Mutational analysis of a nanobody against a type 1 fimbrial protein

The target is a type 1 fimbrial protein from Morganellaceae.

Target sequence: MKDFTIKLIDCPVDTTVAVRFGGTRDASDRDILAIDQVSGGATNVGIALFEKDAVSQIKLYDDSQDVQITGTEINLDYVARYKATDAATPGPANGSAVYSIQYK

Starting nanobody, numbered sequentially: QVQLVESGGGLVQAGGSLRLSCTASGYTFSRYLMAWYRQAPGKERELVAAIYNDGTTNYADSVKGRFTISRDNTKNTVSLQMDSLKPEDTAVYYCNAARITFDSFGGDNFWGQGTQVTVSS

The predicted pose of the binder on its target:
Amino acid sequence: MKDFTIKLIDCPVDTTVAVRFGGTRDASDRDILAIDQVSGGATNVGIALFEKDAVSQIKLYDDSQDVQITGTEINLDYVARYKATDAATPGPANGSAVYSIQYK
Amino acid sequence: QVQLVESGGGLVQAGGSLRLSCTASGYTFSRYLMAWYRQAPGKERELVAAIYNDGTTNYADSVKGRFTISRDNTKNTVSLQMDSLKPEDTAVYYCNAARITFDSFGGDNFWGQGTQVTVSS
């Protein structure tokens, strides 16, 4: 489990935002990210994304919960967890996501 | 060192068309979401269109059916074809590239300097 933060700068004040995450989907679970495919890498594991509470999953290509911006900068906090899709094997399990910001 | 350079803005009459282009350098373009945002004076910035690294697209409701986002990973460009333009489309349009990696907590959120689009009636 790993916390991560998206920092927004030069934001319009009193704006509501949400984040939509995307990327390469896991072959077995389309709601989570595939890890990078490298020699000797882990198998049967993907990366699931969550709200800050680490319980509310953010599915790929769905919007996160709305957050109201009260300043010109804001940190948006989320959680990434490895999720086994079958009997996982050890090894490197790096990954990435892409994202867009929904200003509401 | 990442650079995003927009082009194609200008003045056009209502009902007309423009094509915006954004050229990226200094990174692996194919690994990023590319997006167009716009902001008019006194208004909030809004997402206009996004194209994910897998080719999935997303559009604001106000532009669906009129705008088309595309990317060319071999030329490191993202384009926004804007048809049936309306005065309310007048804004500065910004190119954006965004990605996050989970091994270093490194997030990339790069913006161009913007290109003005003005639609007159």
């Amino acid at each position: 489990m790993k916390d991560f933060t998206i920092k927004l700068i030069d934001c319009p004040v009193d704006t509501t935002v949400a984040v939509r995450f995307g990327g390469t989907r896991d072959a077995s679970d389309r709601d989570i990210l595939a890890i990078d495919q490298v020699s000797g890498g882990a198998t049967n594991v993907g990366i699931a994304l969550f709200e800050k509470d680490a319980v509310s999953q953010i599915k790929l290509y769905d919007d996160s919960q709305d957050v109201q911006i009260t300043g010109t900068e804001i940190n948006l906090d989320y959680v990434a967890r490895y999720k086994a899709t079958d009997a996982a094997t050890p090894g490197p399990a790096n990954g990435s996501a892409v994202y867009s910001i929904q200003y509401k | 060192q990442v650079q995003l350079v927009e082009s194609g803005g200008g003045l056009v009459q209502a009902g007309g068309s423009l094509r915006l282009s954004c050229t990226a350098s200094g990174y692996t373009f194919s690994r990023y979401l590319m997006a167009w945002y716009r902001q008019a004076p006194g208004k909030e910035r809004e997402l206009v269109a996004a194209i994910y690294n897998d080719g999935t697209t997303n559009y604001a409701d106000s532009v669906k059916g009129r705008f088309t986002i595309s990317r060319d990973n071999t030329k490191n460009t993202v384009s926004l074809q804007m048809d049936s333009l309306k005065p309310e489309d007048t804004a500065v349009y910004y190119c954006n590239a965004a990605r996050i990696t989970f091994d270093s907590f490194g997030g990339d959120n790069f913006w161009g300097q913007g290109t003005q689009v003005t639609v007159s009636s």

All structures and effects on binding described here come from computational prediction, not from experiment.

The first mutant combines L33I in CDR1 with F102Y in CDR3, and our model suggests that it greatly hinders recognition of the target. No reliable complex emerges. In the starting design, binder Leu33 lies against target Val98, Tyr99 and Ser100, while binder Phe102 sits among target Phe4, Ile47, Leu49 and Ala80. A hydroxyl may be hard to bury in that hydrophobic pocket, although neither mutation is isolated.

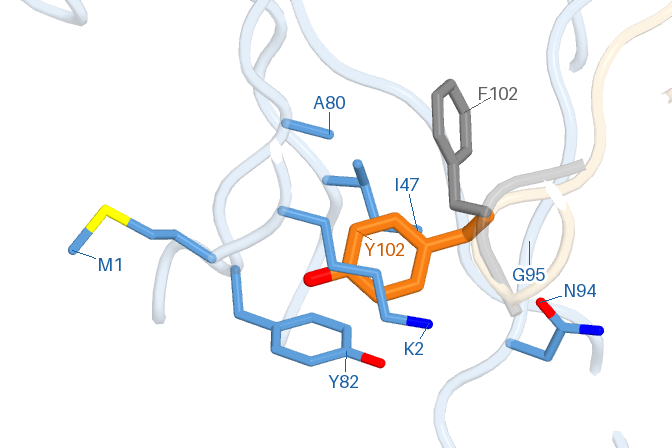
F102Y near target Ile47, Ala80 and Tyr82, with the old side chain gray, the new one orange and target residues blue. These views use one predicted model apiece and draw its polar contacts as dashes; the text counts only contacts that most of the models share.

With Y52F and N53R in CDR2, the predicted association deteriorates sharply, and the binder's placement becomes uncertain. The original Tyr52 contacts target Gly22, Tyr61 and Val98 and hydrogen bonds to Ser100, while binder Asn53 touches target Val98. Losing the hydroxyl or accommodating a long, charged arginine could be responsible.

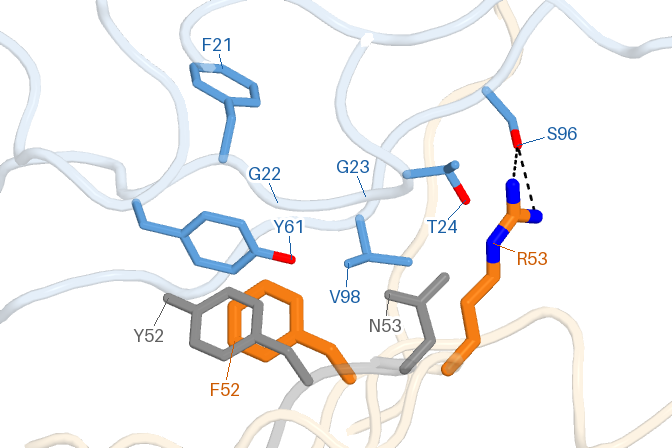
Y52F and N53R near target Gly22, Tyr61 and Val98.

Due to L33V in CDR1, together with Y52V and T56L in CDR2, the modelled interaction is severely undermined. No dependable arrangement is found. The shorter valines probably cannot cover target Val98 as their predecessors do, and leucine replaces a small threonine next to target Tyr61.

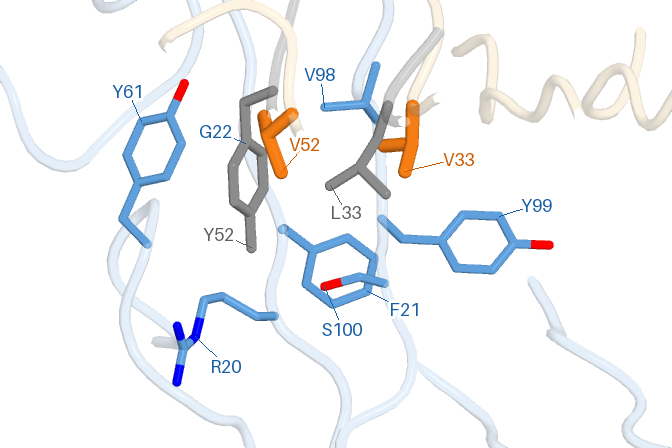
Y52V and L33V near target Tyr61, Val98, Tyr99 and Ser100.

The sequence containing Y32Q and L33I, both in CDR1, is predicted to bind about as tightly as the start, which remains the running best. Binder Gln32 meets target Val98 more fully than tyrosine does, while Ile33 keeps target Val98 and Tyr99 but loses Ser100. Isoleucine is tolerated here, which casts suspicion on F102Y in the first mutant.

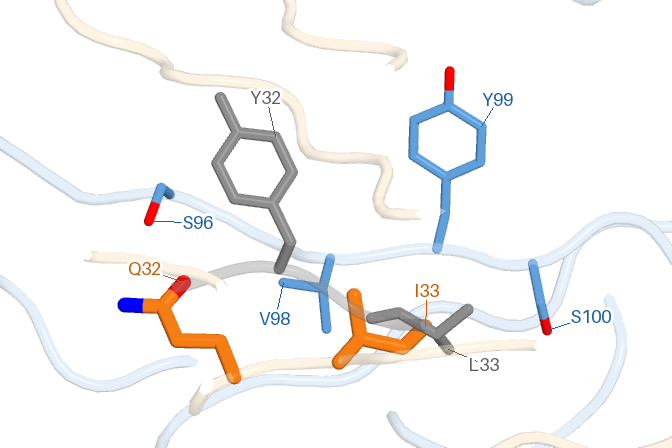
L33I and Y32Q near target Val98, Tyr99 and Ser100.

Once R99Q and D103E are introduced into CDR3, the binder is expected to bind far more loosely. The original Arg99 rests against target Val98, and Asp103 against target Asn94. The new complex is too uncertain to show why these fairly mild substitutions cost so much.

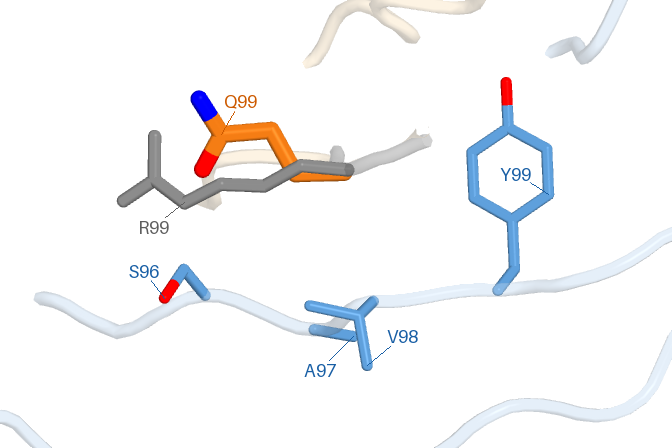
R99Q near target Ser96, Ala97, Val98 and Tyr99.

Within the binder, L33F in CDR1 with N53L and D54S in CDR2 greatly decreases predicted affinity. No credible binding mode results. Phenylalanine adds bulk against the target's Val98 strand, leucine removes a polar group beside it, and serine may be too short to keep Asp54's hydrogen bond to target Tyr61.

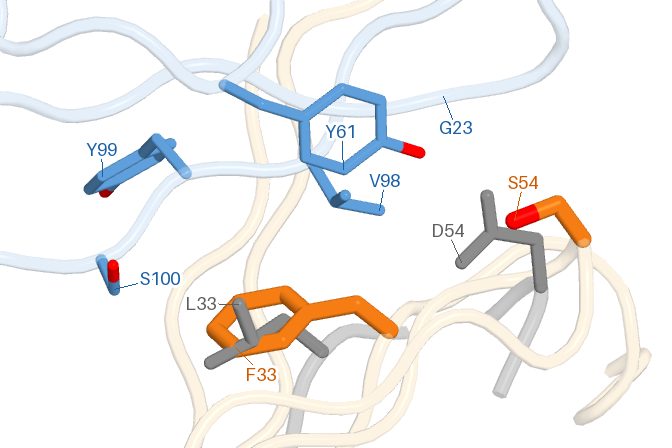
L33F and D54S near target Tyr61, Val98 and Ser100.

Our model suggests that N53D in CDR2, with A98G and D103G in CDR3, hinders recognition. Binder Gly98 trades alanine's contact with target Tyr99 for a backbone hydrogen bond, while positions 53 and 103 release target Val98 and Asn94. CDR2 also loses its hydrogen bonds to target Ser100 and Tyr61, so the losses plausibly outweigh the gain.

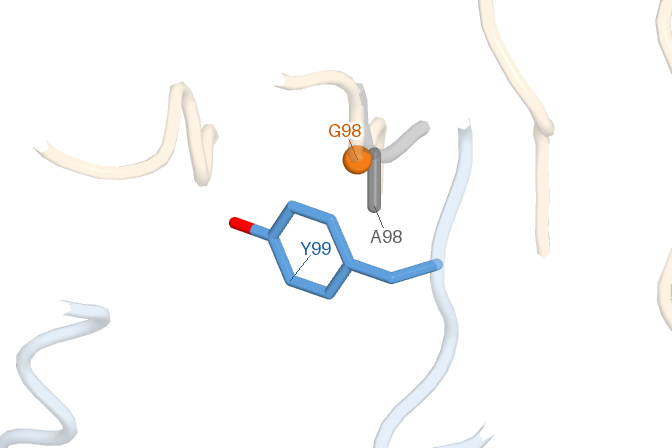
A98G beside target Tyr99.

With D54E in CDR2 and D103E in CDR3, the predicted association deteriorates. Binder Glu54 still hydrogen bonds to target Tyr61 and now also leans against it, and Glu103 still meets target Asn94. The contacts do not explain the decline.

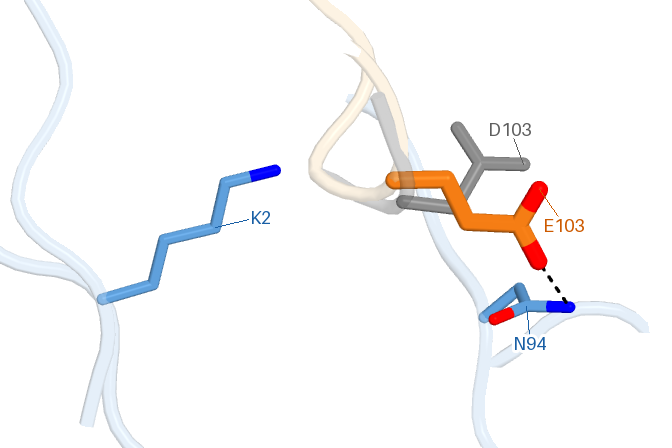
D103E near target Lys2 and Asn94.

Due to R99Y and F105Y in CDR3, the modelled interaction is neither reinforced nor undermined, and the running best stays. The binder's new Tyr99 exchanges arginine's contact with target Val98 for contact and a hydrogen bond with Ser96. Binder Tyr105 keeps target Lys2 but loses Phe4. Gains and losses may cancel.

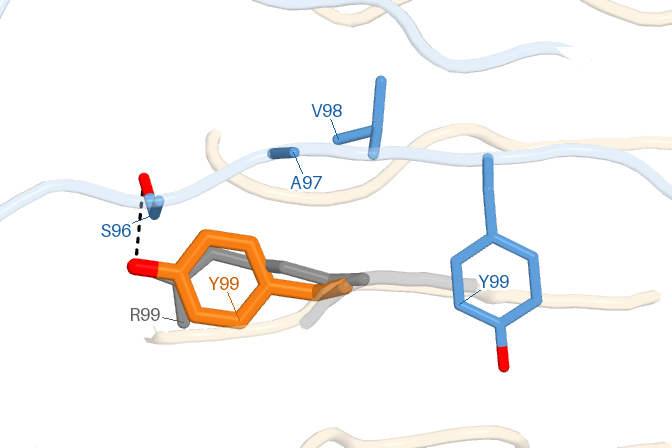
R99Y near target Ser96 and Val98.

The sequence containing D54Q in CDR2 and N109V in CDR3 is predicted to bind more loosely. Binder Gln54 gives up the hydrogen bond to target Tyr61, and binder Tyr52 loses its bond to Ser100, suggesting a less secure CDR2. Position 109 only grazes target Tyr99 with either side chain.

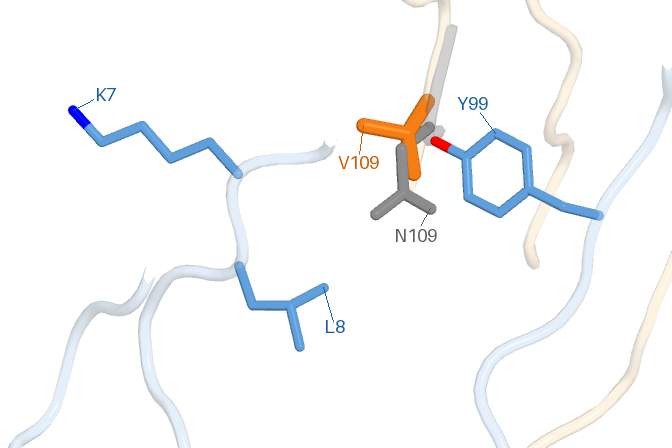
N109V near target Lys7, Leu8 and Tyr99.

Once R31L in CDR1 and G107A in CDR3 are introduced, the binder is expected to bind more tightly, and this mutant becomes the running best. Binder Leu31, like arginine, only brushes target Val98. Ala107 makes light contact with target Thr5, Ile6 and Tyr99, where glycine has no lasting partner. Its methyl group may fill a gap or restrain the loop, but the credit is shared.

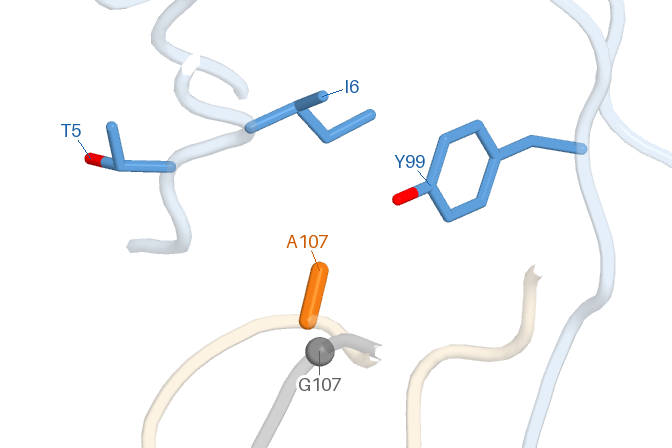
G107A near target Thr5, Ile6 and Tyr99.

Within this binder, L33I in CDR1, Y52T in CDR2 and I100L in CDR3 together greatly decrease predicted affinity. The complex is no longer reliably placed. Threonine removes the ring facing target Tyr61 and Val98, and leucine reshapes a residue that touches target Phe4 and forms a backbone hydrogen bond with Ala97. Given the earlier tolerance of L33I, these two are the likelier causes.

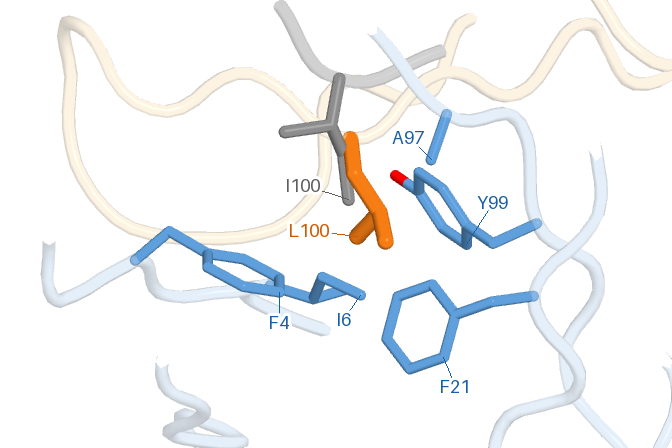
I100L laid onto the earlier design's pose, near target Phe4, Ile6, Phe21 and Ala97.

Our model suggests that T101S and G106T in CDR3 enhance recognition, and both join the running best. Binder Ser101 touches target Ser96 more lightly than threonine does, position 106 still has no steady partner, and binder Asn53 and Arg99 slacken against target Val98. The contacts offer no explanation, though a change in loop shape is possible.

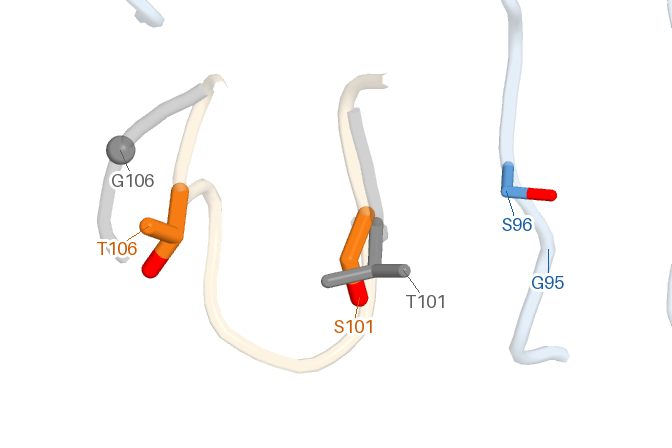
T101S and G106T near target Gly95 and Ser96.

With S101T and F102I in CDR3, the predicted association deteriorates. The restored threonine only skims target Gly95 and Ser96, as serine does. Binder Ile102 keeps the backbone hydrogen bond to target Gly95 but loses the target's Phe4, Leu33, Ile47, Leu49, Ala80 and Ala97. Branched close to its backbone, isoleucine apparently cannot reach into the pocket.

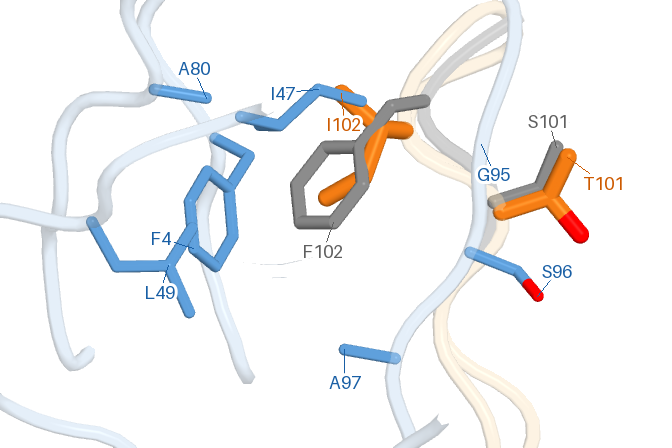
F102I and S101T near target Phe4, Ile47, Leu49 and Gly95.

Due to S101T, F102L and F105A in CDR3, the modelled interaction changes little, and the running best is retained. Binder Leu102 keeps the Gly95 hydrogen bond and, unlike isoleucine, reaches target Phe4, Ile47 and Leu49, which may explain the difference. Binder Ala105 loses target Lys2 but still meets Phe4.

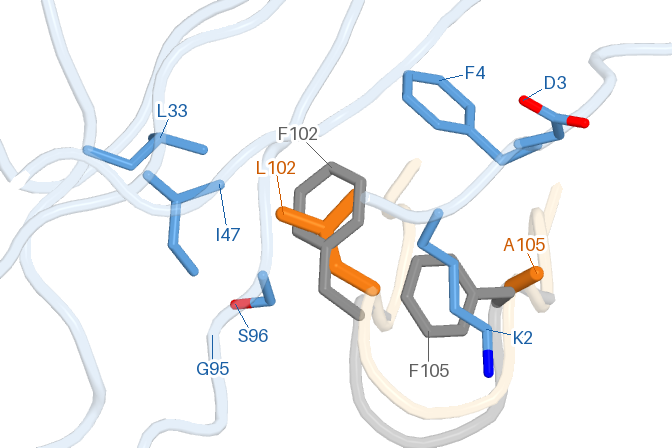
F102L and F105A near target Lys2, Phe4, Ile47 and Gly95.

The sequence containing L33F in CDR1 and D108I in CDR3 is predicted to bind more loosely. Binder Phe33 keeps leucine's partners, and Ile108 preserves the hydrogen bond from its backbone to target Tyr99. However, framework Tyr37 loses its nonpolar contact with target Ile101, perhaps because the larger ring shifts the binder.

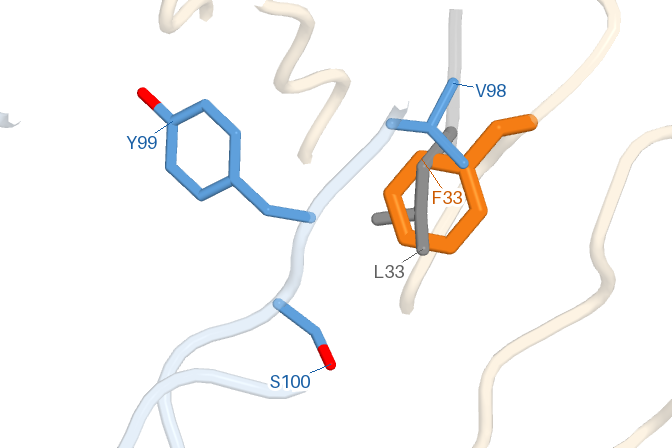
L33F near target Val98, Tyr99 and Ser100.

Once L33D in CDR1 and A98G and D108Y in CDR3 are introduced, the binder is expected to bind far more loosely. No trustworthy complex forms. Aspartate puts a charge where leucine covers target Val98 and Tyr99, a likely penalty, while the other mutations alter binder residues that also meet target Tyr99.

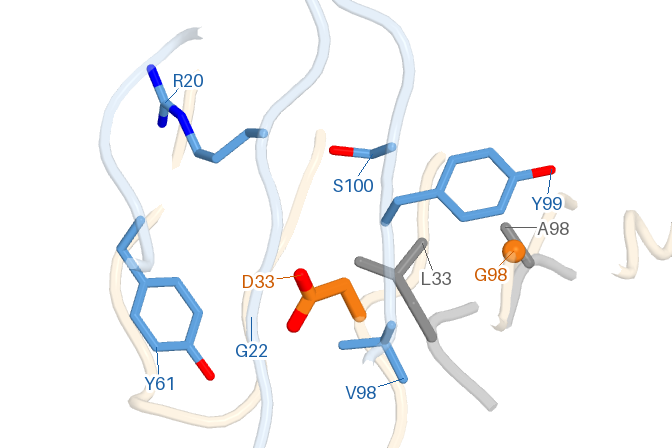
L33D and A98G near target Val98, Tyr99 and Ser100.

Within the binder, L33Y in CDR1 with R99W in CDR3 greatly decreases predicted affinity. Yet binder Tyr33 keeps leucine's partners and adds a hydrogen bond to the backbone of target Tyr99, Trp99 meets target Val98 more fully, and binder Asp54 gains a salt bridge to target Arg25. These gains do not account for the result; the bulky rings may distort the fit.

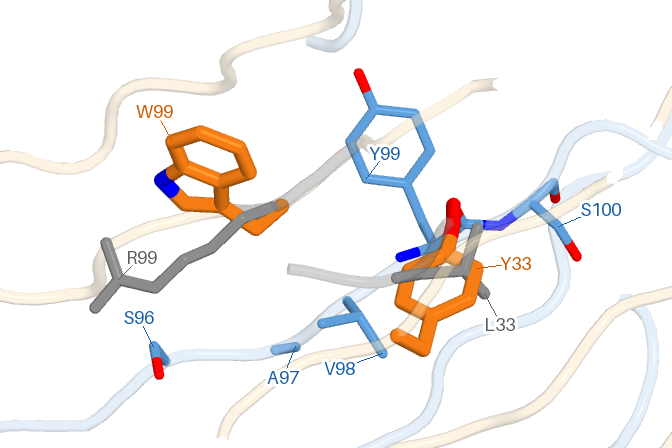
L33Y and R99W near target Ser96, Val98, Tyr99 and Ser100.

Our model suggests that T56I and T57P in CDR2, with D103K in CDR3, enhance recognition, and all are carried forward. Neither CDR2 residue holds a steady contact, and binder Lys103 meets target Asn94 as aspartate does. Binder Ile100 gains target Ile6 and Tyr99 while easing off Ala97, and binder Tyr52 leaves target Gly22. Better burial of Ile100 may contribute, but no mutation is isolated.

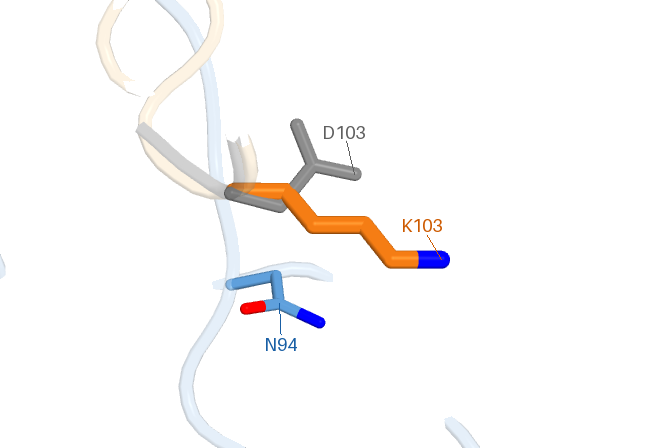
D103K beside target Asn94.

This mutant is the best overall. It carries R31L, T56I, T57P, T101S, D103K, G106T and G107A, has a confidently modelled interface, and is predicted to bind far better than the start.

Final sequence: QVQLVESGGGLVQAGGSLRLSCTASGYTFSLYLMAWYRQAPGKERELVAAIYNDGIPNYADSVKGRFTISRDNTKNTVSLQMDSLKPEDTAVYYCNAARISFKSFTADNFWGQGTQVTVSS

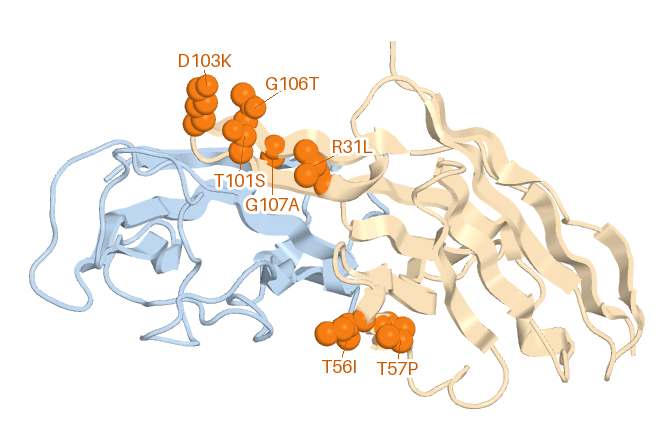
The final complex, with the target pale blue, the binder pale orange and side chains that differ from the start as orange spheres.

The predictions favor a binder that follows the target strand from Gly95 to Tyr103 and fills the hydrophobic surface beside it. Binder positions 100 and 102 form backbone hydrogen bonds with target Ala97 and Gly95. Isoleucine at 100 suits target Phe4, Ile6, Phe21 and Tyr99, and position 102 needs a nonpolar side chain that reaches target Ile47 and Leu49, such as phenylalanine or leucine. A medium aliphatic residue at 33 and tyrosine at 52 cover target Val98, while framework Tyr37 and Arg45, never varied, meet target Tyr103.

The predicted gains come from combined mutations around this core, including a small alanine at 107 beside target Ile6. Mutants with an aromatic or acidic residue at 33, any tested replacement at 52 or 54, or tyrosine or isoleucine at 102 all fare worse in the model. These choices are best avoided, although each is tested only alongside other mutations.